# Antibody Fv designs against a Thermococcus AsnC/Lrp domain

The target is the transcription regulator AsnC/Lrp ligand binding domain-containing protein from Thermococcus, possibly a single domain of it.

Target sequence: MKAFILLVTKGDNSEIMKSLNSFPCVLEAHRLYGDYDIIVKVKVQDIHELSKLKNKLLNESPALYAEVLIIEEG

Starting Fv, numbered sequentially along each chain: VH: EVQLLESGGGLEQPGGSLRLSCVVSGFTIRKYKMNWVRQAPGKGLEWVAIIQKYTDETYHADSVKGRFTISRDDSKNTLFLQMNNLRAEDTAVYYCTTRRWNSDDGAYDFWGQGTLVTVSS VL: DIVMTQSPLSLPVSPGEPASISCRSTQSLLEEDLLDLDWYLQKPGQSPQLLIYLISDRASGVPDRFSGSGSGTYFTLKISRVEAEDFGVYYCVQHGQYSLTFGQGTKLEIK

Folding the sequences together gives this model.
Amino acid sequence: MKAFILLVTKGDNSEIMKSLNSFPCVLEAHRLYGDYDIIVKVKVQDIHELSKLKNKLLNESPALYAEVLIIEEG
Amino acid sequence: EVQLLESGGGLEQPGGSLRLSCVVSGFTIRKYKMNWVRQAPGKGLEWVAIIQKYTDETYHADSVKGRFTISRDDSKNTLFLQMNNLRAEDTAVYYCTTRRWNSDDGAYDFWGQGTLVTVSS
Amino acid sequence: DIVMTQSPLSLPVSPGEPASISCRSTQSLLEEDLLDLDWYLQKPGQSPQLLIYLISDRASGVPDRFSGSGSGTYFTLKISRVEAEDFGVYYCVQHGQYSLTFGQGTKLEIK
Repeated sequence: MKAFILLVTKGDNSEIMKSLNSFPCVLEAHRLYGDYDIIVKVKVQDIHELSKLKNKLLNESPALYAEVLIIEEG
Repeated sequence: EVQLLESGGGLEQPGGSLRLSCVVSGFTIRKYKMNWVRQAPGKGLEWVAIIQKYTDETYHADSVKGRFTISRDDSKNTLFLQMNNLRAEDTAVYYCTTRRWNSDDGAYDFWGQGTLVTVSS
Repeated sequence: DIVMTQSPLSLPVSPGEPASISCRSTQSLLEEDLLDLDWYLQKPGQSPQLLIYLISDRASGVPDRFSGSGSGTYFTLKISRVEAEDFGVYYCVQHGQYSLTFGQGTKLEIK
């Protein structure tokens, strides 16, 4: 399954961007202007793996908030 | 070894004030969301407040908003709860708590032992 | 705001019997907190301890006789065979990004 994860971070996000680009499940990662700081497109096996990834980002990094948008496949 | 140690509870009159402390060892509290949770005698658990990691952003339960303030001192690795205008219904054991995450083992919750606050005439 | 409602509030059980506890939320958990529904056990005189997180994942050291399931607004904790150390109060908890929301608790007690 595919999803977007929108992140709000504290301060410089260079380290989190490097970390994100190293994950096999990350298809794309981009810095943003606006209310969110980073958008990540991911491919994972199921919603449980998606939840674990969200929790990893929120608990092991300077990411303060995450919103997950599951991509609907026709 | 992770330890969370609450202190500062005691007996107080309605309208009084208390300041609770939670001294943490084994991790840096600035890196994690920190919570206060309370439990009135013979009752269930009730969330009181949270402070965001890396920032001073805070959120409080409606029942304590305007009376209680969560804060932390990063240099002392200590979480605080300033309790003003105390009421009888604030009588409870107060716990500090946090969740850590290990990518191999999943979620770990840490709780202190609690400190008792009694508010009575 | 989300309200978590547990059933039953008291569950008398003999050791060796199965037990089942339910938890219902007033709103689906998929929108904001994505599967962040936990189960805690509080034994008499102790702080709460994590049993289950993300609906169905057992915390480290938790025996496999504990299992969690559910989706949307309805969640269940099951104990396949109740042991003496399992008695106490069980809470379902919505673990949000900005707050925690507890159910009322279910007292598992000797029948």

All structures and binding outcomes here are computed predictions, and none has been tested by experiment.

## 1. Heavy-chain T55Y + N102H

Heavy-chain T55, in CDR-H2, rests against target K10 and L64, while N102, in CDR-H3, only grazes target E60. The pair is predicted to strengthen binding, and this design becomes the template, the running best on which further edits are made.

Y55 and H102 keep their predecessors' partners. The tyrosine ring may cover target L64 and the aliphatic stem of K10 more fully, but the contacts do not show which edit matters.

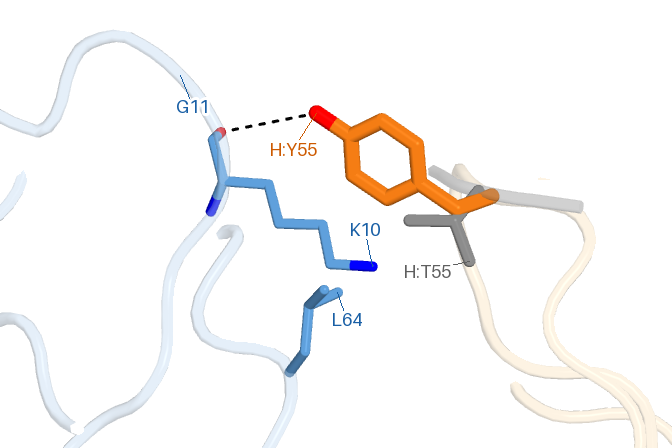
Heavy-chain T55Y beside target K10, G11 and L64, with the old side chain gray, the new one orange and target residues blue. In every panel, a dashed line is a polar contact in that particular model; the text goes by what most predictions agree on, which may be fewer bonds.

## 2. Heavy-chain Y54M + S103V

Heavy-chain Y54, in CDR-H2, lies against target P62. S103, in CDR-H3, contacts target K56 and hydrogen-bonds to E60 through both side chain and backbone. The design is a poorer predicted binder and is set aside.

M54 settles on target L64 instead, and V103 merely brushes K56. Heavy-chain W101 gains a backbone hydrogen bond to target N59, but K53 loses its bond to the target S61 backbone. Valine has no hydroxyl to offer target E60, a plausible cost, although either edit could be responsible.

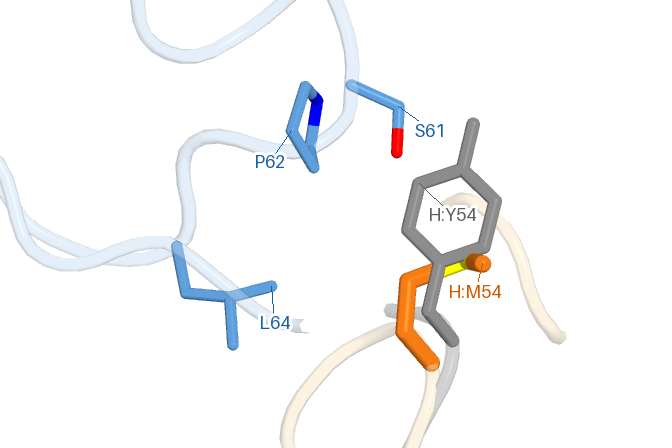
Heavy-chain Y54M with target S61, P62 and L64.

## 3. Heavy-chain Y55S + R100K + light-chain D57Y

Heavy-chain Y55 lies over target K10 and L64, and R100, in CDR-H3, has no stable partner. Light-chain D57, in CDR-L2, hydrogen-bonds to target H48 and forms a salt bridge with K52. Together the edits are predicted to weaken binding sharply, and the template stands.

No reliable pose emerges. Removing a ring at one site and a complementary charge at another could each contribute.

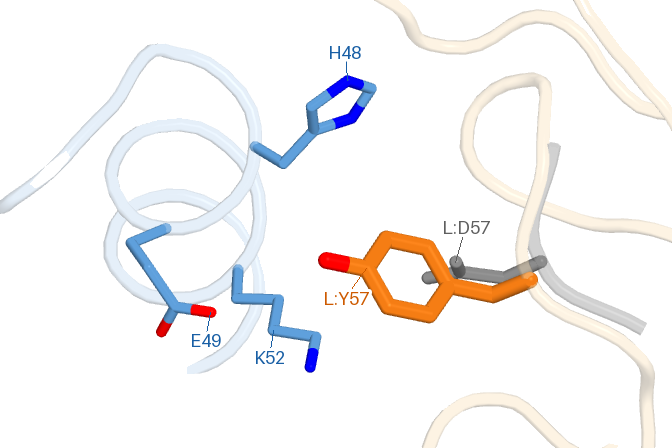
Light-chain D57Y with target H48, E49 and K52.

## 4. Light-chain Q97H + Y98R

Both CDR-L3 residues contact target Y65, on a strand, and light-chain Q97 also hydrogen-bonds to the target A66 backbone. The predicted effect is strongly negative, so neither edit is kept.

H97 still meets Y65 but lacks the backbone bond, and R98 finds no lasting partner. Heavy-chain Q52 loses its hold on target L64, and heavy-chain K53 its bond to S61, while light-chain L54 gains a backbone bond to target H48. The pair appears to loosen the grip along the strand.

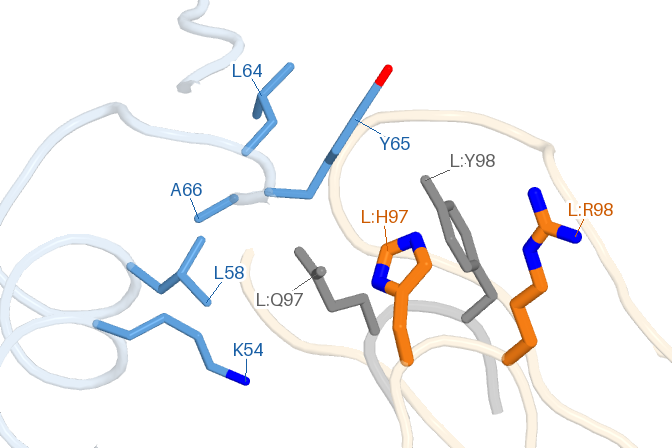
Light-chain Q97H + Y98R with target K54, L58, L64, Y65 and A66.

## 5. Light-chain L30I

Light-chain L30, in CDR-L1, sits against target I47 on the helix. Predicted binding is essentially unchanged, and the template keeps leucine.

I30 makes the same contact, suggesting that this hydrophobic spot accepts either branching pattern.

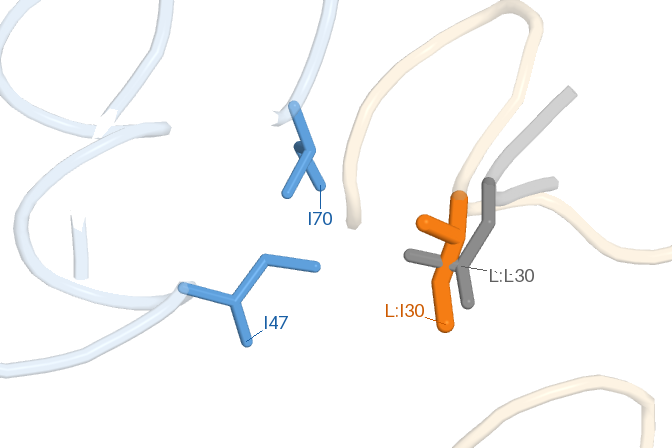
Light-chain L30I with target I47 and I70.

## 6. Light-chain D36Q + D57I

Light-chain D36, in CDR-L1, lightly touches target N55, while D57 engages target H48 and K52. The design is a much poorer predicted binder and is dropped.

The Fv cannot be placed with confidence. Both edits remove negative charge facing a lysine-rich helix, which may explain the loss, though their shares are unknown.

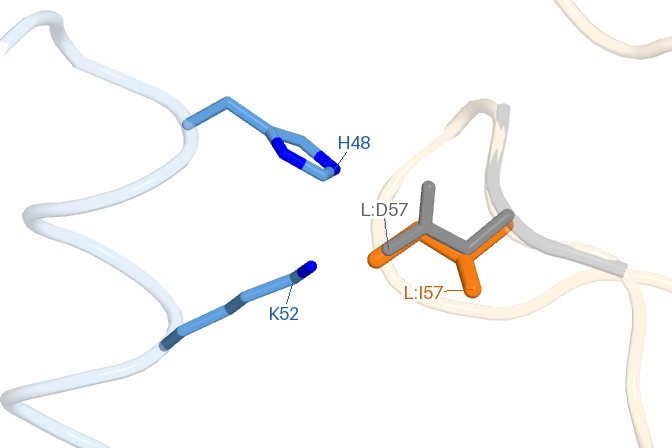
Light-chain D57I, overlaid on the template pose, with target H48 and K52.

## 7. Light-chain L34K

Light-chain L34, in CDR-L1, nestles against target I47, S51 and V68, between helix and strand. This edit is predicted to diminish binding greatly, and leucine stays.

The model yields no dependable pose. Lysine would bring a charge into a largely nonpolar patch near target K54, probably a poor substitute for the fit of leucine.

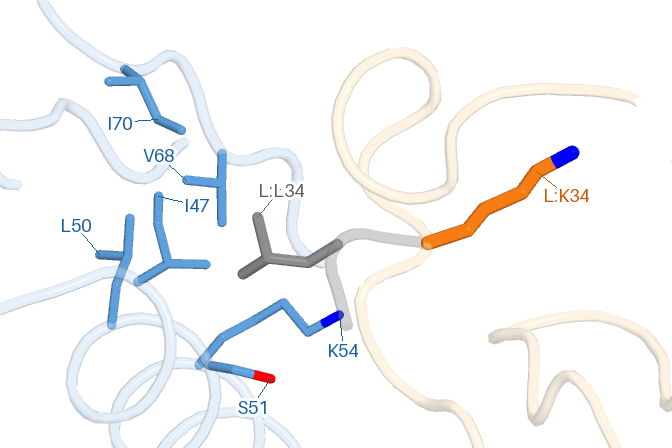
Light-chain L34K with target I47, L50, S51, K54, V68 and I70.

## 8. Heavy-chain Q52V + light-chain L34T

Heavy-chain Q52, in CDR-H2, contacts target L64 and hydrogen-bonds to its backbone and to Y65. Light-chain L34 touches target I47, S51 and V68. The predicted effect is negative, leaving the template as it is.

V52 makes no persistent contact, T34 retains only V68, and heavy-chain Y54 leaves target P62. Both replacements seem too short to reach all the original partners, and the valine side chain cannot hydrogen-bond.

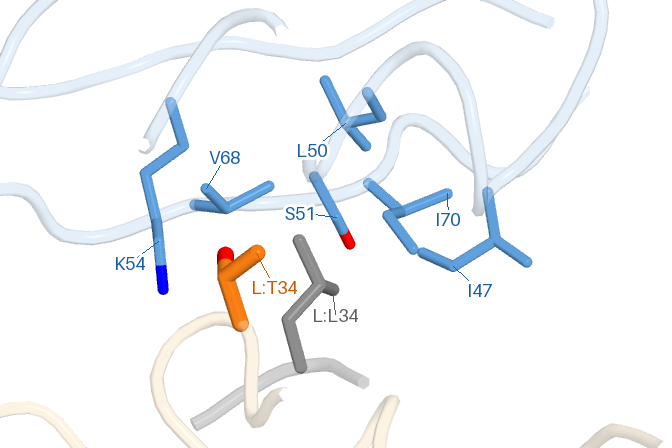
Light-chain L34T with target I47, L50, S51, K54, V68 and I70.

## 9. Heavy-chain S103E + light-chain D36R

Heavy-chain S103 contacts target K56 and bonds to E60, and light-chain D36 skims target N55. The combination is predicted to weaken binding severely and is discarded.

Its pose is uncertain. Glutamate would approach target E60 and arginine target K54, so repulsion between like charges is plausible at either site.

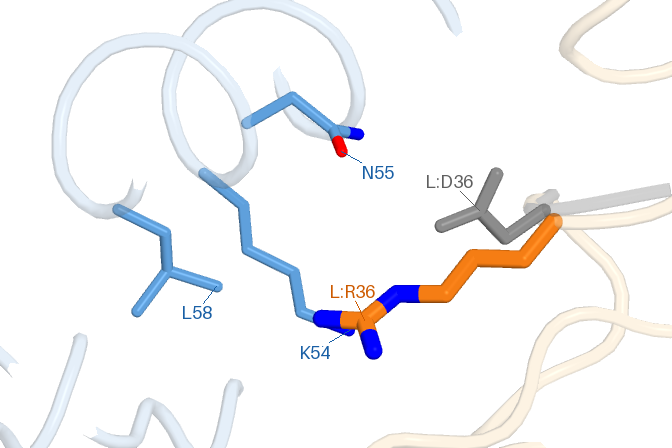
Light-chain D36R, overlaid on the template pose, with target K54, N55 and L58.

## 10. Light-chain D33N

Light-chain D33, in CDR-L1, makes only marginal contact with target K54. The edit is predicted to boost binding, and the design becomes the template.

N33 hydrogen-bonds to the backbone of target A66 and V68 and lies against E67. Light-chain L34 gains a backbone bond to target K54, while L35 gives up target I47, H48 and S51. An amide can donate as well as accept hydrogen bonds, which probably suits the exposed strand backbone, and it carries no charge to repel E67.

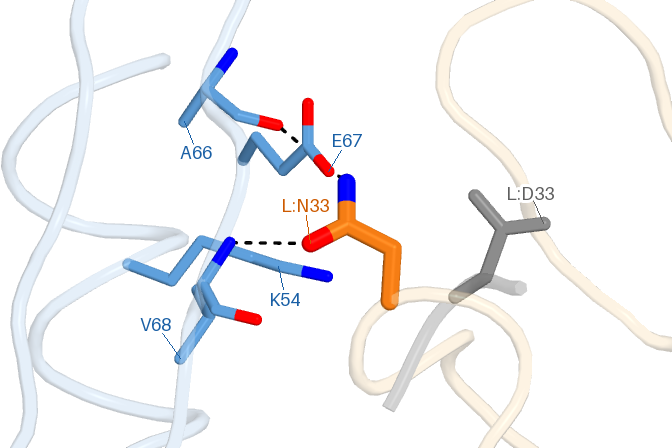
Light-chain D33N with target K54, A66, E67 and V68.

## 11. Heavy-chain K33R + light-chain Y98F

Heavy-chain K33, in CDR-H1, scarcely reaches target L64, and light-chain Y98 leans on target Y65. The design is a better predicted binder, and both edits enter the template.

R33 hydrogen-bonds to the backbone of target L58, A63 and L64, and F98 preserves the Y65 contact. Heavy-chain Y55 now bonds to the target K10 backbone, heavy-chain E57 forms a salt bridge with K10, and light-chain L30 moves from target I47 to I70. The broad guanidinium group seems well suited to the carbonyls where the helix turns toward the strand, though its effect is not separated from that of Y98F.

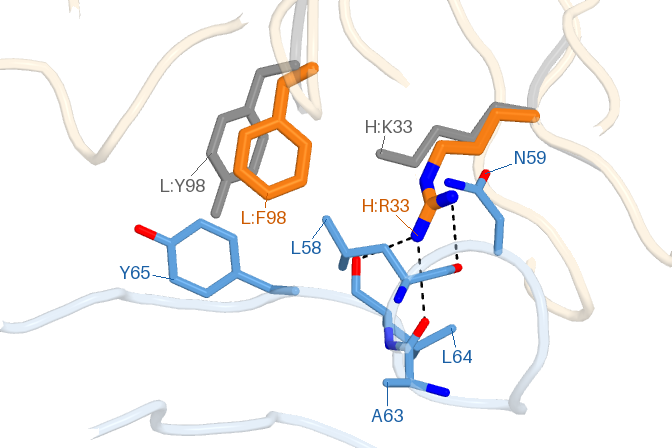
Heavy-chain K33R + light-chain Y98F with target L58, N59, A63, L64 and Y65.

## 12. Heavy-chain Y32N + Y55T

Heavy-chain Y32, in CDR-H1, has no regular target contact, whereas Y55 covers target K10 and L64 and bonds to the K10 backbone. The pair is predicted to diminish binding greatly and is not retained.

The Fv adopts a different pose, with N32 still unengaged and T55 just touching target K18. Loss of the Y55 contacts is the likelier cause.

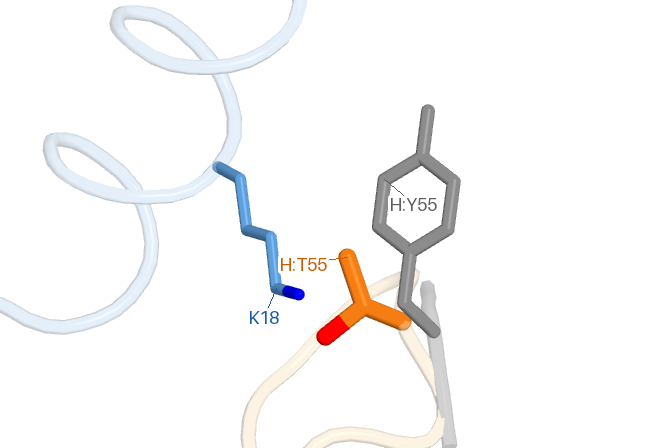
Heavy-chain Y55T near target K18, with the template overlaid on this design's pose.

## 13. Heavy-chain Y55T + light-chain L35K

Heavy-chain Y55 holds target K10 and L64, while light-chain L35, in CDR-L1, now only brushes target K54. The predicted effect is strongly negative, and the template is unchanged.

No trustworthy pose results. Besides the missing ring, a new lysine near target K54 could be unfavorable.

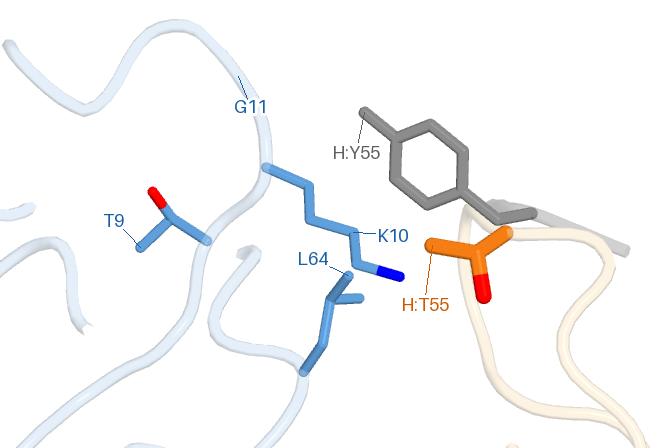
Heavy-chain Y55T, overlaid on the template pose, with target T9, K10, G11 and L64.

## 14. Heavy-chain Y55T

Here the only change is to heavy-chain Y55, the partner of target K10 and L64. The design is a far poorer predicted binder, so tyrosine remains.

The pose changes, with T55 against target K18. This edit alone could therefore account for designs 12 and 13. The starting Fv reaches K10 and L64 with threonine, so the dependence on tyrosine seems to arise in the context of the other retained edits.

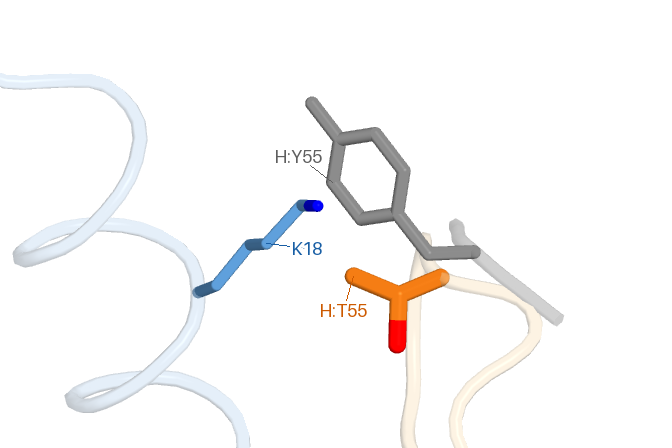
Heavy-chain Y55T near target K18, with the template overlaid on this design's pose.

## 15. Light-chain L34Y

Light-chain L34 now contacts target L50, S51 and V68, and its backbone bonds to target K54. The edit is predicted to weaken binding substantially and is rejected.

The Fv docks differently, leaving Y34 in faint contact with target E49. The ring is probably too bulky for the site. Taken with the lysine and threonine variants, this suggests a need for both the size and the nonpolar character of leucine.

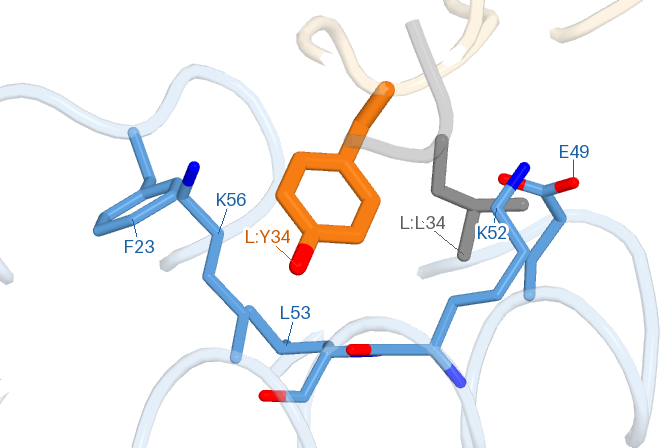
Light-chain L34Y with target F23, E49, K52, L53 and K56, with the template overlaid on this design's pose.

## 16. Heavy-chain S103I + light-chain L34R + D57T

Heavy-chain S103 hydrogen-bonds to target K56 and E60. Light-chain L34 sits among target L50, S51 and V68, and D57 pairs with target H48 and K52. The predicted effect is severely negative, and none of the edits carries forward.

The placement of the Fv is unresolved. A hydroxyl, a fitted hydrophobe and an acid disappear together, so no single cause can be assigned.

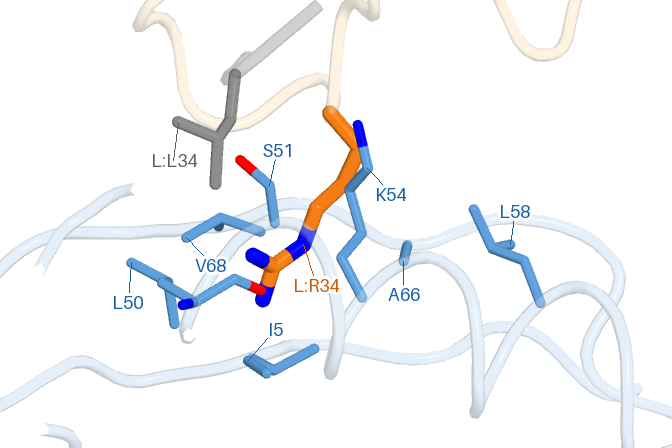
Light-chain L34R, overlaid on the template pose, with target I5, L50, S51, K54, L58, A66 and V68.

## 17. Heavy-chain Y32N + Y54D + light-chain E31L

Heavy-chain Y54 only grazes target P62, and neither heavy-chain Y32 nor light-chain E31, in CDR-L1, has a consistent partner. The edits are predicted to strengthen binding, and this design becomes the template.

None of the new residues contacts the target steadily. Light-chain L30 regains target I47, while heavy-chain K53 loses its L64 contact and its bond to the L58 backbone. These shifts do not explain the gain, which may be indirect.

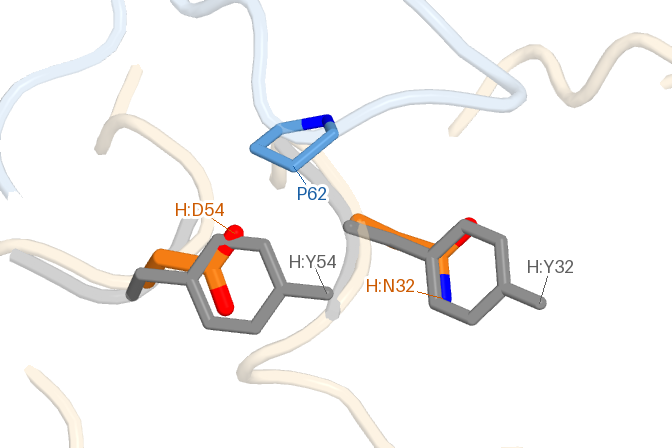
Heavy-chain Y54D + Y32N with target P62.

## 18. Heavy-chain K53F + light-chain L34V

Heavy-chain K53, in CDR-H2, hydrogen-bonds to the backbone of target S61 and A63. Light-chain L34 contacts target L50, S51 and V68 and bonds to K54 through its backbone. The design is a much poorer predicted binder, and the template is retained.

No well-defined pose is found. Phenylalanine cannot donate to the loop carbonyls, and valine may underfill the leucine site; either could be costly.

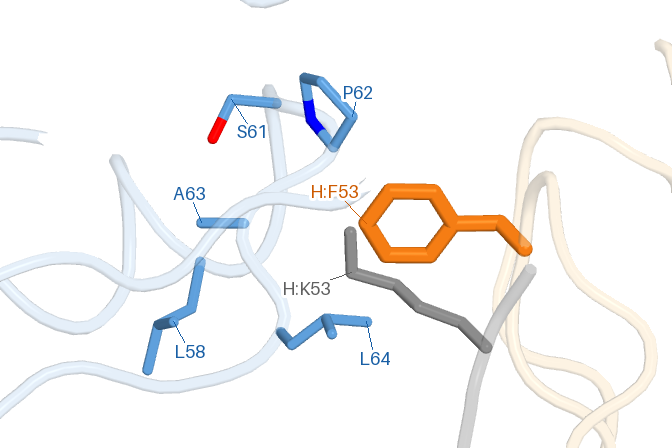
Heavy-chain K53F with target L58, S61, P62, A63 and L64.

## The best design

Design 17 is the best overall and a far better predicted binder than the starting Fv, with a confidently modelled interface. It carries heavy-chain Y32N + K33R + Y54D + T55Y + N102H and light-chain E31L + D33N + Y98F.

Final sequence: VH: EVQLLESGGGLEQPGGSLRLSCVVSGFTIRKNRMNWVRQAPGKGLEWVAIIQKDYDETYHADSVKGRFTISRDDSKNTLFLQMNNLRAEDTAVYYCTTRRWHSDDGAYDFWGQGTLVTVSS VL: DIVMTQSPLSLPVSPGEPASISCRSTQSLLLENLLDLDWYLQKPGQSPQLLIYLISDRASGVPDRFSGSGSGTYFTLKISRVEAEDFGVYYCVQHGQFSLTFGQGTKLEIK

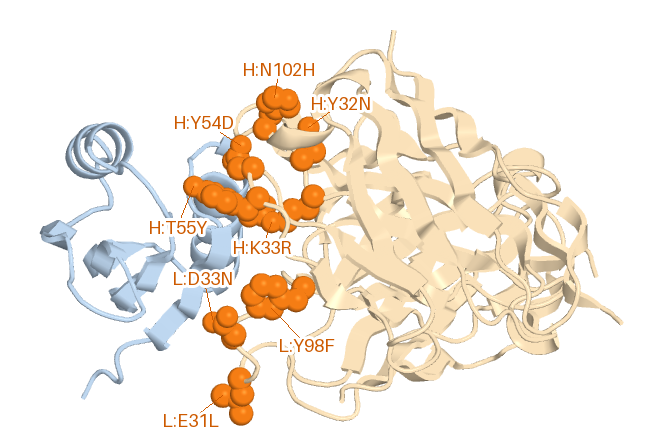
The final complex, with the target pale blue, the binder pale orange and side chains that differ from the start shown as orange spheres.

## What the target wants from a binder

The predictions favor side chains that hydrogen-bond to exposed target backbone. Heavy-chain R33 and K53 supply basic donors around target L58–L64, while heavy-chain Q52 and light-chain N33 and Q97 supply amides along L64–V68. Of these, only light-chain N33 is tested by a single edit.

Single edits also support leucine at light-chain 34, between helix and strand, and tyrosine at heavy-chain 55, over target K10 and L64. Light-chain 30 accepts leucine or isoleucine, and light-chain 98 meets target Y65 with either tyrosine or phenylalanine. Heavy-chain W101, never varied, rests on target K52, N55 and N59.

Acids complement the target's lysines, with light-chain D36 at K54, light-chain D57 at K52 and heavy-chain E57 at K10. The small hydroxyl of heavy-chain S103 serves target K56 and E60.

The predictions disfavor charged, bulky or shorter replacements for light-chain L34 and small replacements for heavy-chain Y55. They also argue against removing the light-chain aspartates at 36 and 57, heavy-chain S103 or the backbone-bonding side chains, although that evidence comes from combined edits.